The target is a bacterial protein of the PqqD family. Its site is a largely hydrophobic helix, bordered by loops, a short stretch of strand and the arginine-bearing end of another helix.

Target sequence: MKDNRFSLDNFLKEEDKHNFVLYVPEIIHTNWKINDNGKVLLIFDVNNPITKIAAWLLKKKPNKDIEFDELCTSAWLNIDGEKCIFEIAKIQKQNSNDNFKDSLIRLIKFMHYIQGRRWIRYKKVKAKEDVDISK

The starting design is a helical minibinder of 82 residues: SLIERLVEMNLEEFVEAMYSLSPEEVASLMDSATPAQRIKITRMTLEYAEQNPQLSQRSPEELRSLFERQMEIDEEELRRQQ

Co-folded model of the target and the binder:
């Protein structure tokens, strides 16, 4: 199967200091734990006015907490304020049967999602020469 | 009444009062509110959300869209009652 989405060779050839996979995430939402099943649970105080008004508008019960699936748990647990996204993807690959490009694309989507929720921020960008970009 | 007091509070007082209410009490209050009261409550809630984006599971953009749509509905209803 040919994969035409992300090319490691194209990434390696770019001299772009702003390449997103070199960004280093840091957790802002510190209220989380690991459940007995090994999955990350993000804990939210749902008693705040925002959640209660939104629940009324949507005709839903206020959600308390969010449990990450196995892949999202792995990504979250590897956010340490020191590893960039590429390095996190390499660690995830060691624990997955998926090809690296697909794993990296999924990780990028997850990072966009949790950053959009303000659960993380990016604190710095690594230079390519400081990152082991071998498979 | 509580809703009459809520809509006259500043943001800090409003938030403190809203924390004291259960989800069911908030729902009942919103169901019984006039369009004018709902606009004020929704606006204050959006202001709080923009200052505290980390408190919600939803993105700030999603919350703004949701709350602004509700305020538009209530504004239209208020105009119809004129």
């Amino acid at each position: 199967m040919k994969d035409n989405r992300f090319s490691l060779d194209n990434f390696l050839k770019e001299e772009d200091k702003h390449n997103f996979v070199l960004y280093v995430p840091e957790i802002i939402h510190t209220n989380w734990k690991i459940n007995d099943n090994g999955k990350v649970l993000l804990i939210f105080d749902v008693n705040n006015p925002i959640t209660k008004i939104a629940a009324w508008l949507l005709k839903k019960k206020p959600n308390k907490d969010i449990e990450f699936d196995e892949l999202c748990t792995s990504a979250w647990l590897n956010i340490d304020g020191e590893k960039c996204i590429f390095e996190i993807a390499k660690i995830q690959k060691q624990n997955s049967n998926d090809n690296f490009k697909d794993s990296l694309i999924r990780l990028i989507k997850f990072m966009h999602y949790i950053q959009g929720r303000r659960w993380i921020r990016y604190k710095k960008v690594k230079a390519k020469e400081d990152v082991d970009i071998s498979k | 009444s509580l809703i009459e007091r809520l809509v006259e509070m500043n943001l800090e007082e409003f938030v403190e009062a809203m924390y004291s209410l259960s989800p069911e009490e908030v729902a009942s209050l919103m169901d019984s509110a006039t369009p004018a009261q709902r606009i004020k409550i929704t606006r204050m809630t959006l202001e709080y959300a923009e200052q505290n984006p980390q408190l919600s599971q939803r993105s700030p953009e999603e919350l703004r869209s949701l709350f602004e749509r509700q305020m538009e509905i209530d504004e239209e209803e208020l105009r119809r009652q004129q």

All structures and binding changes here are computed from predicted interfaces, and none is measured. Each mutant is made from the best design so far, the incumbent, and compared with it.

We begin with phenylalanine in place of the binder's Met30, which rests against target Ile53 and Trp56 from helix 3. With this mutation, binding should persist about unchanged. The ring keeps both partners, so it seems to do the same hydrophobic job, although binder Arg38 comes away from Trp56.

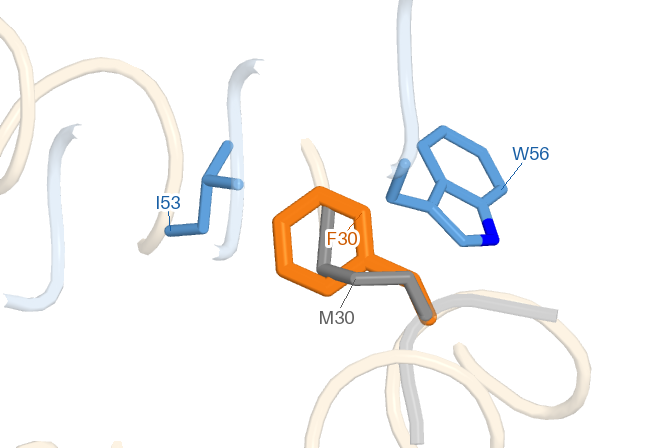
Phenylalanine in place of Met30 beside target Ile53 and Trp56, with the old side chain gray, the new one orange and target residues blue. These views use one predicted model apiece and draw its polar contacts as dashes; only those that persist from model to model count as bonds in the text.

Next comes glycine in place of Gln57, in the loop between binder helices 4 and 5. The glutamine lies against target Phe44, Asn63 and Ile66 and makes a backbone hydrogen bond to Arg117. The net prediction is that binding is unaffected. Glycine keeps the hydrogen bond and loses the packing, suggesting that the glutamine side chain contributes little.

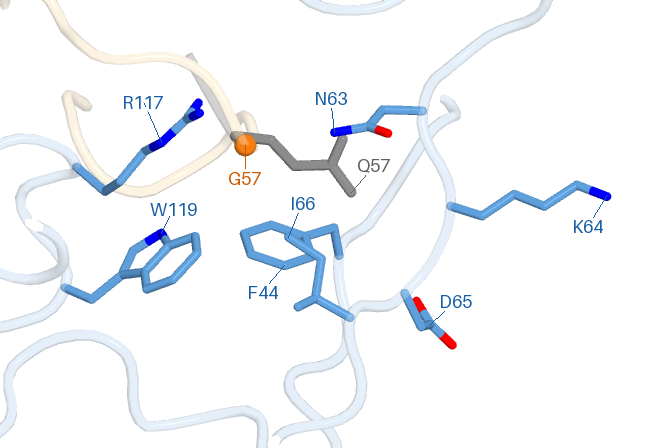
Glycine in place of Gln57, near target Phe44, Asn63, Ile66 and Arg117.

Val15, on binder helix 2, only grazes target Pro49. Carrying alanine in its place, the design probably binds no differently from the incumbent. Alanine grazes the proline too, and there was apparently little packing to lose.

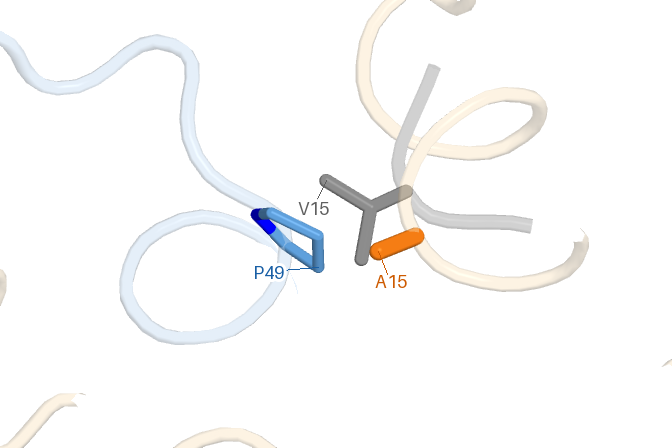
Alanine in place of Val15, near target Pro49.

Gln51, on binder helix 4, has no lasting contact with the target. If the binder takes on glutamate here, its engagement will likely be preserved. The new carboxylate finds no partner either.

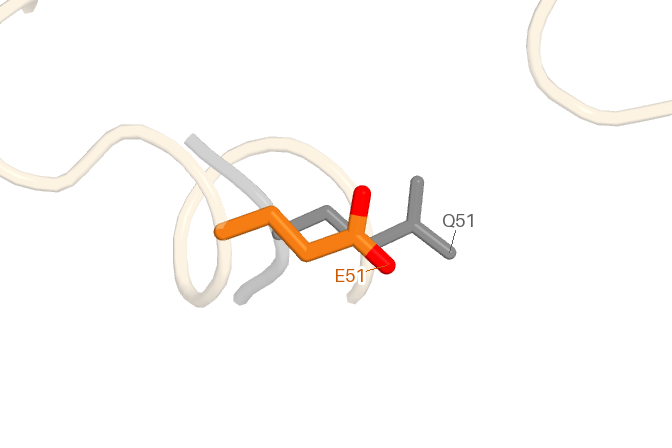
Glutamate in place of Gln51, with no target residue close enough to draw.

Methionine in place of Ser56 alters a binder loop residue that brushes target Phe44, Ile50 and Trp119. This mutant is predicted to bind about as tightly as the incumbent. Methionine settles against Ile50 and makes a backbone hydrogen bond to Trp119, so added contacts need not bring a gain.

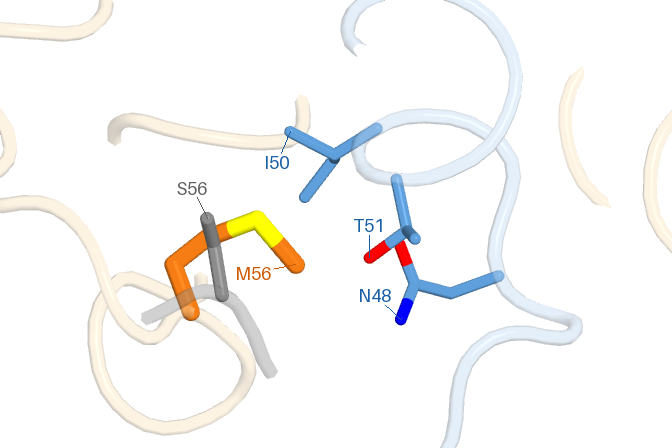
Methionine in place of Ser56, near target Asn48, Ile50 and Thr51.

Leu66, on binder helix 5, covers target Ala54, Leu57 and Leu58. Should methionine take its place, recognition is expected to continue unaltered. The same patch stays covered, as one might expect from a hydrophobic side chain of similar size.

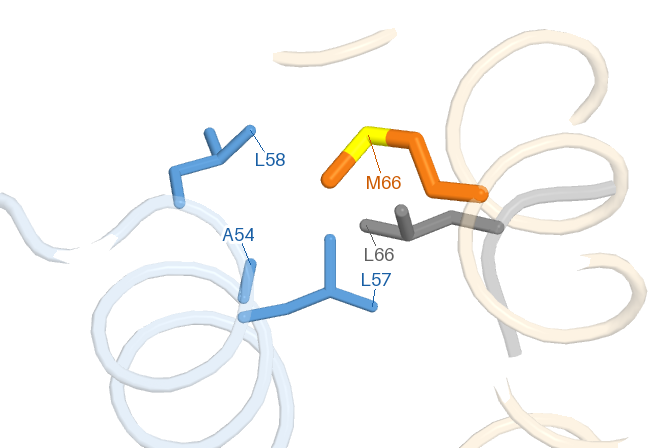
Methionine in place of Leu66, beside target Ala54, Leu57 and Leu58.

Back at the binder's light contact with target Pro49, we have isoleucine in place of Val15. When this mutation is applied, binding should stay much the same. The larger side chain now meets the proline properly, but binder Tyr48 loses it, so one contact may simply replace another.

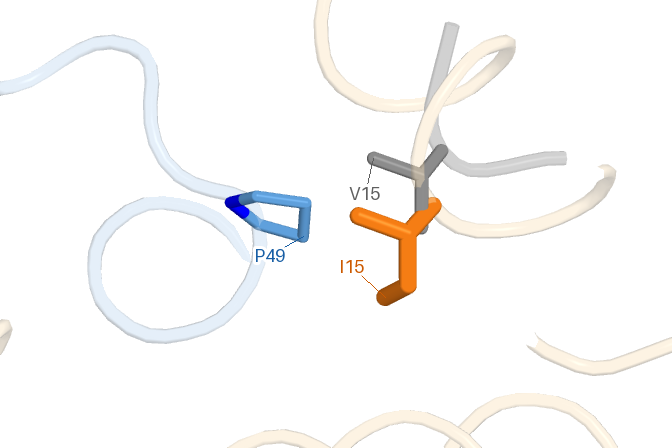
Isoleucine in place of Val15, near target Pro49.

Tryptophan in place of Ser59 puts a large ring at the end of the binder loop, where serine skims target Gly116 and Arg117. On balance, computed binding is unaffected. The indole reaches target Thr51, Ala54 and Leu58, while binder Pro53 leaves target Arg118 and binder Gln57 leaves target Phe44. Gains and losses plausibly cancel, and the starting design remains the incumbent.

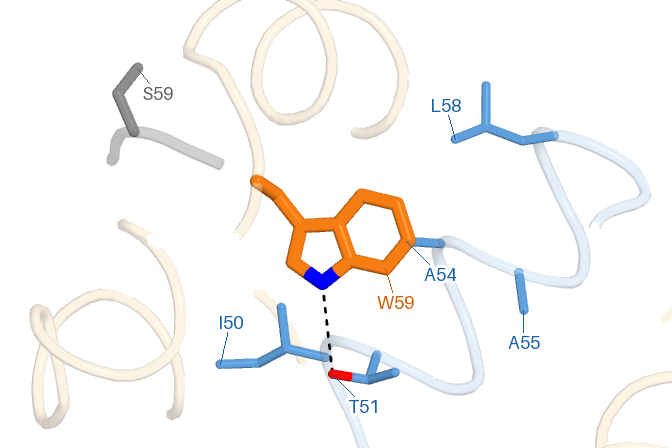
Tryptophan in place of Ser59 near target Thr51, Ala54 and Leu58, with the old binder laid onto the new pose.

Ala49, on binder helix 4, sits against target Ile50. Carrying serine in its place, the design is probably a stronger binder, and it becomes the incumbent. Serine retains the Ile50 contact. A close approach of like charges, binder Arg58 and target Lys60, disappears, but that also happens in several neutral mutants, so the contacts do not explain the gain.

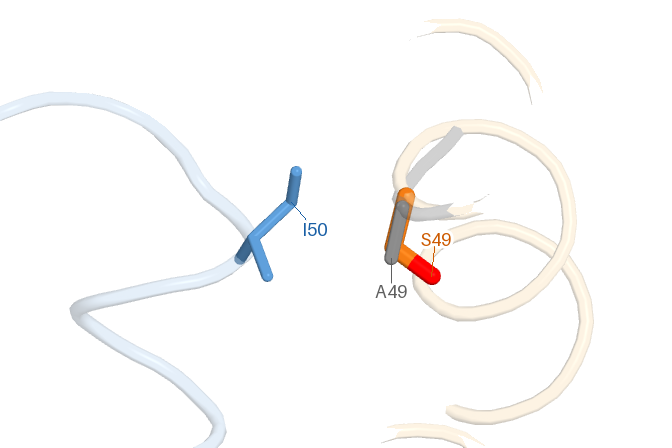
Serine in place of Ala49, beside target Ile50.

Now take glutamine in place of that Ser49, still against target Ile50. With this mutation, engagement will likely be enhanced, and glutamine is carried forward. It too rests on Ile50, and the gain comes even though binder Arg58 returns to target Lys60. Since serine and glutamine both improve on alanine, I would tentatively infer that the position suits a polar group alongside its packing.

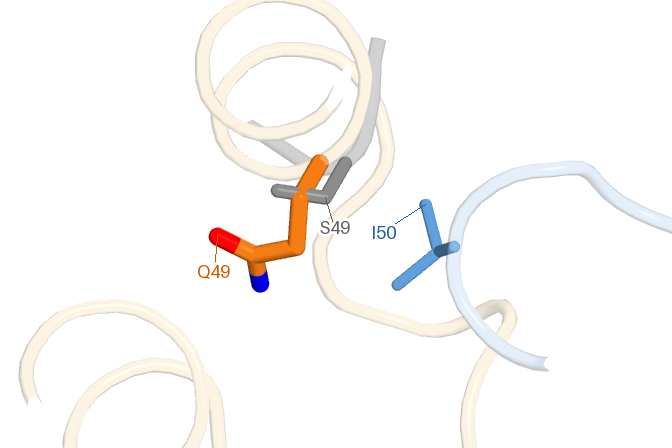
Glutamine in place of Ser49, beside target Ile50.

Leucine in place of the binder's Arg58 removes the loop charge near target Lys60, along with a side chain that leans on target Leu58. The modelled affinity is about that of the incumbent. The new leucine only brushes target Leu58 and Arg117, so any relief from repulsion may be offset by lost packing.

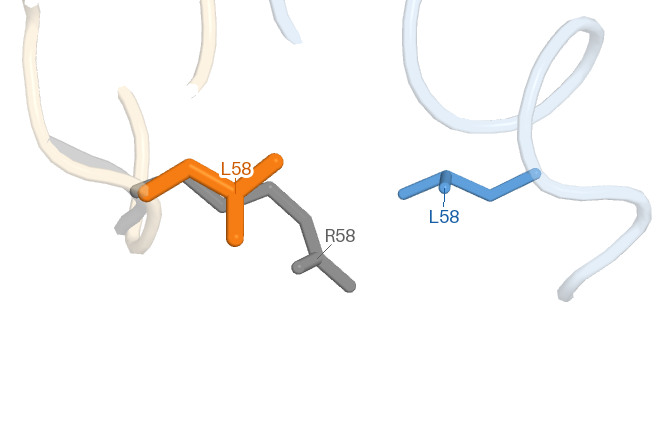
Leucine in place of binder Arg58, near target Leu58.

Gln54, in the same binder loop, lies just within reach of target Arg118. Should glutamate take its place, recognition is predicted to deteriorate, so glutamine stays. One might have expected a salt bridge, but the contact with Arg118 remains marginal. The contacts offer no clear cause for the loss.

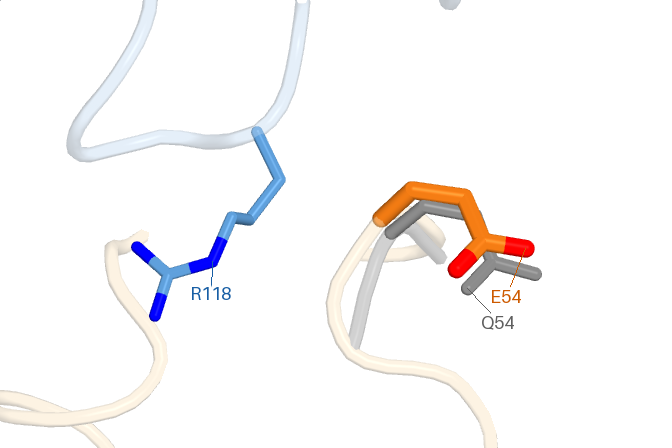
Glutamate in place of Gln54, near target Arg118.

Phenylalanine in place of Met30 comes up again, now in the Gln49 binder, where methionine still meets target Ile53 and Trp56. When it is applied, binding should hold about level. The ring keeps those partners, and binder Ala27 and Asp31 close onto Trp56 as Arg38 leaves it, which looks like an even exchange.

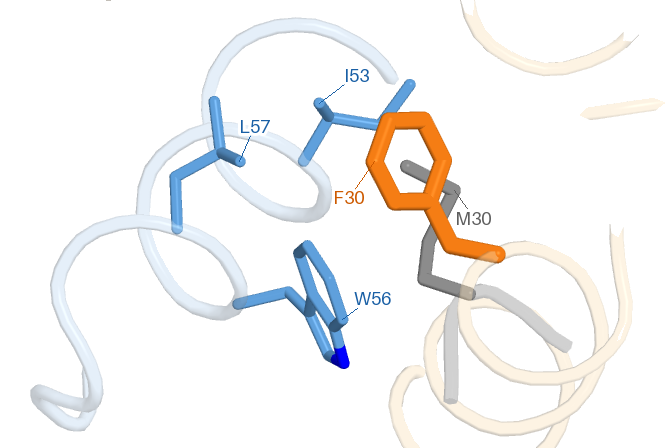
Phenylalanine in place of Met30, beside target Ile53, Trp56 and Leu57.

Tyrosine in place of Met18 changes a residue on binder helix 2 that nestles against target Pro49 and Ile53, with a backbone hydrogen bond to Lys52. The upshot is far poorer predicted binding, and methionine is kept. Tyrosine has the same partners, but binder Met30 loses its hold on target Ile53. The stiff, polar-tipped ring probably fits badly where a flexible methionine can adapt, disturbing the packing next door.

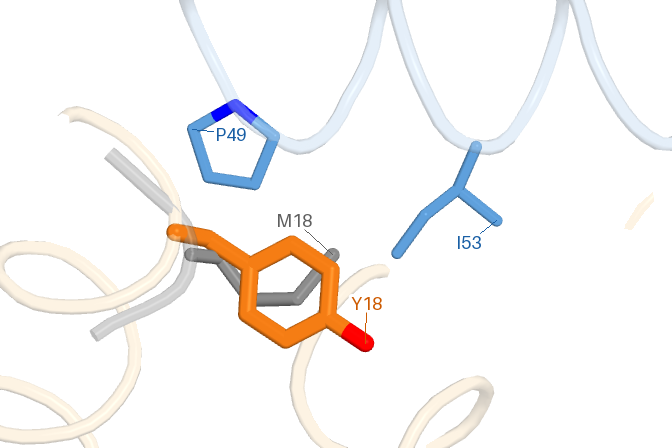
Tyrosine in place of Met18, beside target Pro49 and Ile53.

Thr45, on binder helix 4, touches target Ile50 and Ile53. Carrying isoleucine instead, the design probably binds much as the incumbent does. Isoleucine keeps Ile53 and trades Ile50 for target Pro49, which binder Tyr48 gives up. The packing seems merely redistributed.

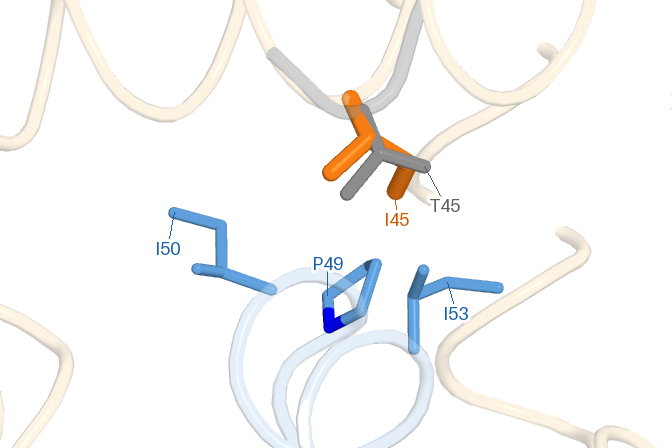
Isoleucine in place of Thr45, beside target Pro49, Ile50 and Ile53.

Tyr19, on binder helix 2, lies across target Asn47, Asn48 and Pro49, with a backbone hydrogen bond to Asn47. If glutamate replaces it, engagement will likely be preserved. Glutamate holds on to Asn47 and adds a backbone hydrogen bond to target Lys52. Binder Phe14 and Val15 take up contact with Pro49, perhaps compensating for the missing ring.

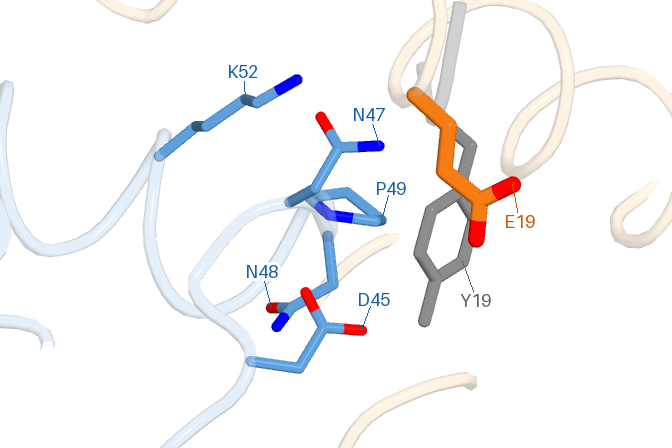
Glutamate in place of Tyr19, near target Asn47, Asn48, Pro49 and Lys52.

Proline in place of Gln57 brings us back to the binder loop. In the incumbent, this glutamine lies against target Phe44, Asn63 and Ile66, hydrogen-bonds to the Asn63 backbone and makes a backbone hydrogen bond to Arg117. The mutant is predicted to bind far more tightly and becomes the incumbent.

Proline gives up those hydrogen bonds but keeps the packing and extends it to target Asp65. Binder Gln51 and Pro53 gain backbone hydrogen bonds to target Arg118 and Arg117 respectively, while Arg118 loses its contact with binder Pro60 and its salt bridge to binder Glu61. Given that flexible glycine was neutral here, the likely explanation is that proline's ring holds the loop in a shape that suits the target.

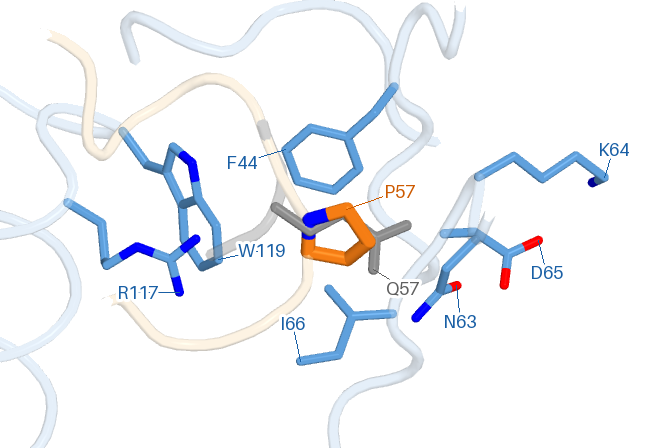
Proline in place of Gln57, near target Phe44, Asn63, Asp65, Ile66 and Arg117.

The best design overall carries glutamine in place of Ala49 and proline in place of Gln57. It is predicted to bind far better than the start, and its interface is modelled with confidence.

Final sequence: SLIERLVEMNLEEFVEAMYSLSPEEVASLMDSATPAQRIKITRMTLEYQEQNPQLSPRSPEELRSLFERQMEIDEEELRRQQ

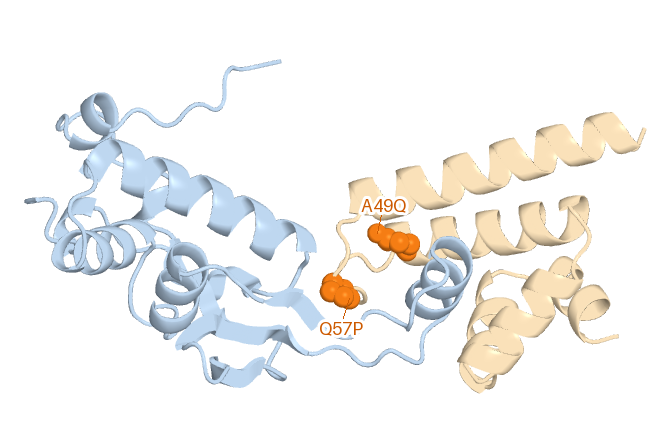
The final complex, with the target pale blue, the binder pale orange and the side chains that differ from the start as orange spheres.

For this target, the predictions favor hydrophobic cover over its helix from Pro49 to Leu58, supplied by binder Met18, Val26, Met30, Tyr48, Leu63, Leu66 and Phe67. Binder position 30 also accepts phenylalanine and position 66 methionine, whereas position 18 does much better with methionine than with tyrosine. Beside target Ile50, binder position 49 prefers a neutral polar side chain, with glutamine the best of those tried.

Above all, the predictions favor proline at binder position 57, seated against target Phe44 and Ile66 in a loop that makes backbone hydrogen bonds to target Arg117 and Trp119. Extra bulk at binder positions 15, 45, 56 and 59 brings no computed benefit. The mutations to avoid are tyrosine at 18 and glutamate at 54, however inviting the nearby target arginine makes that charge look.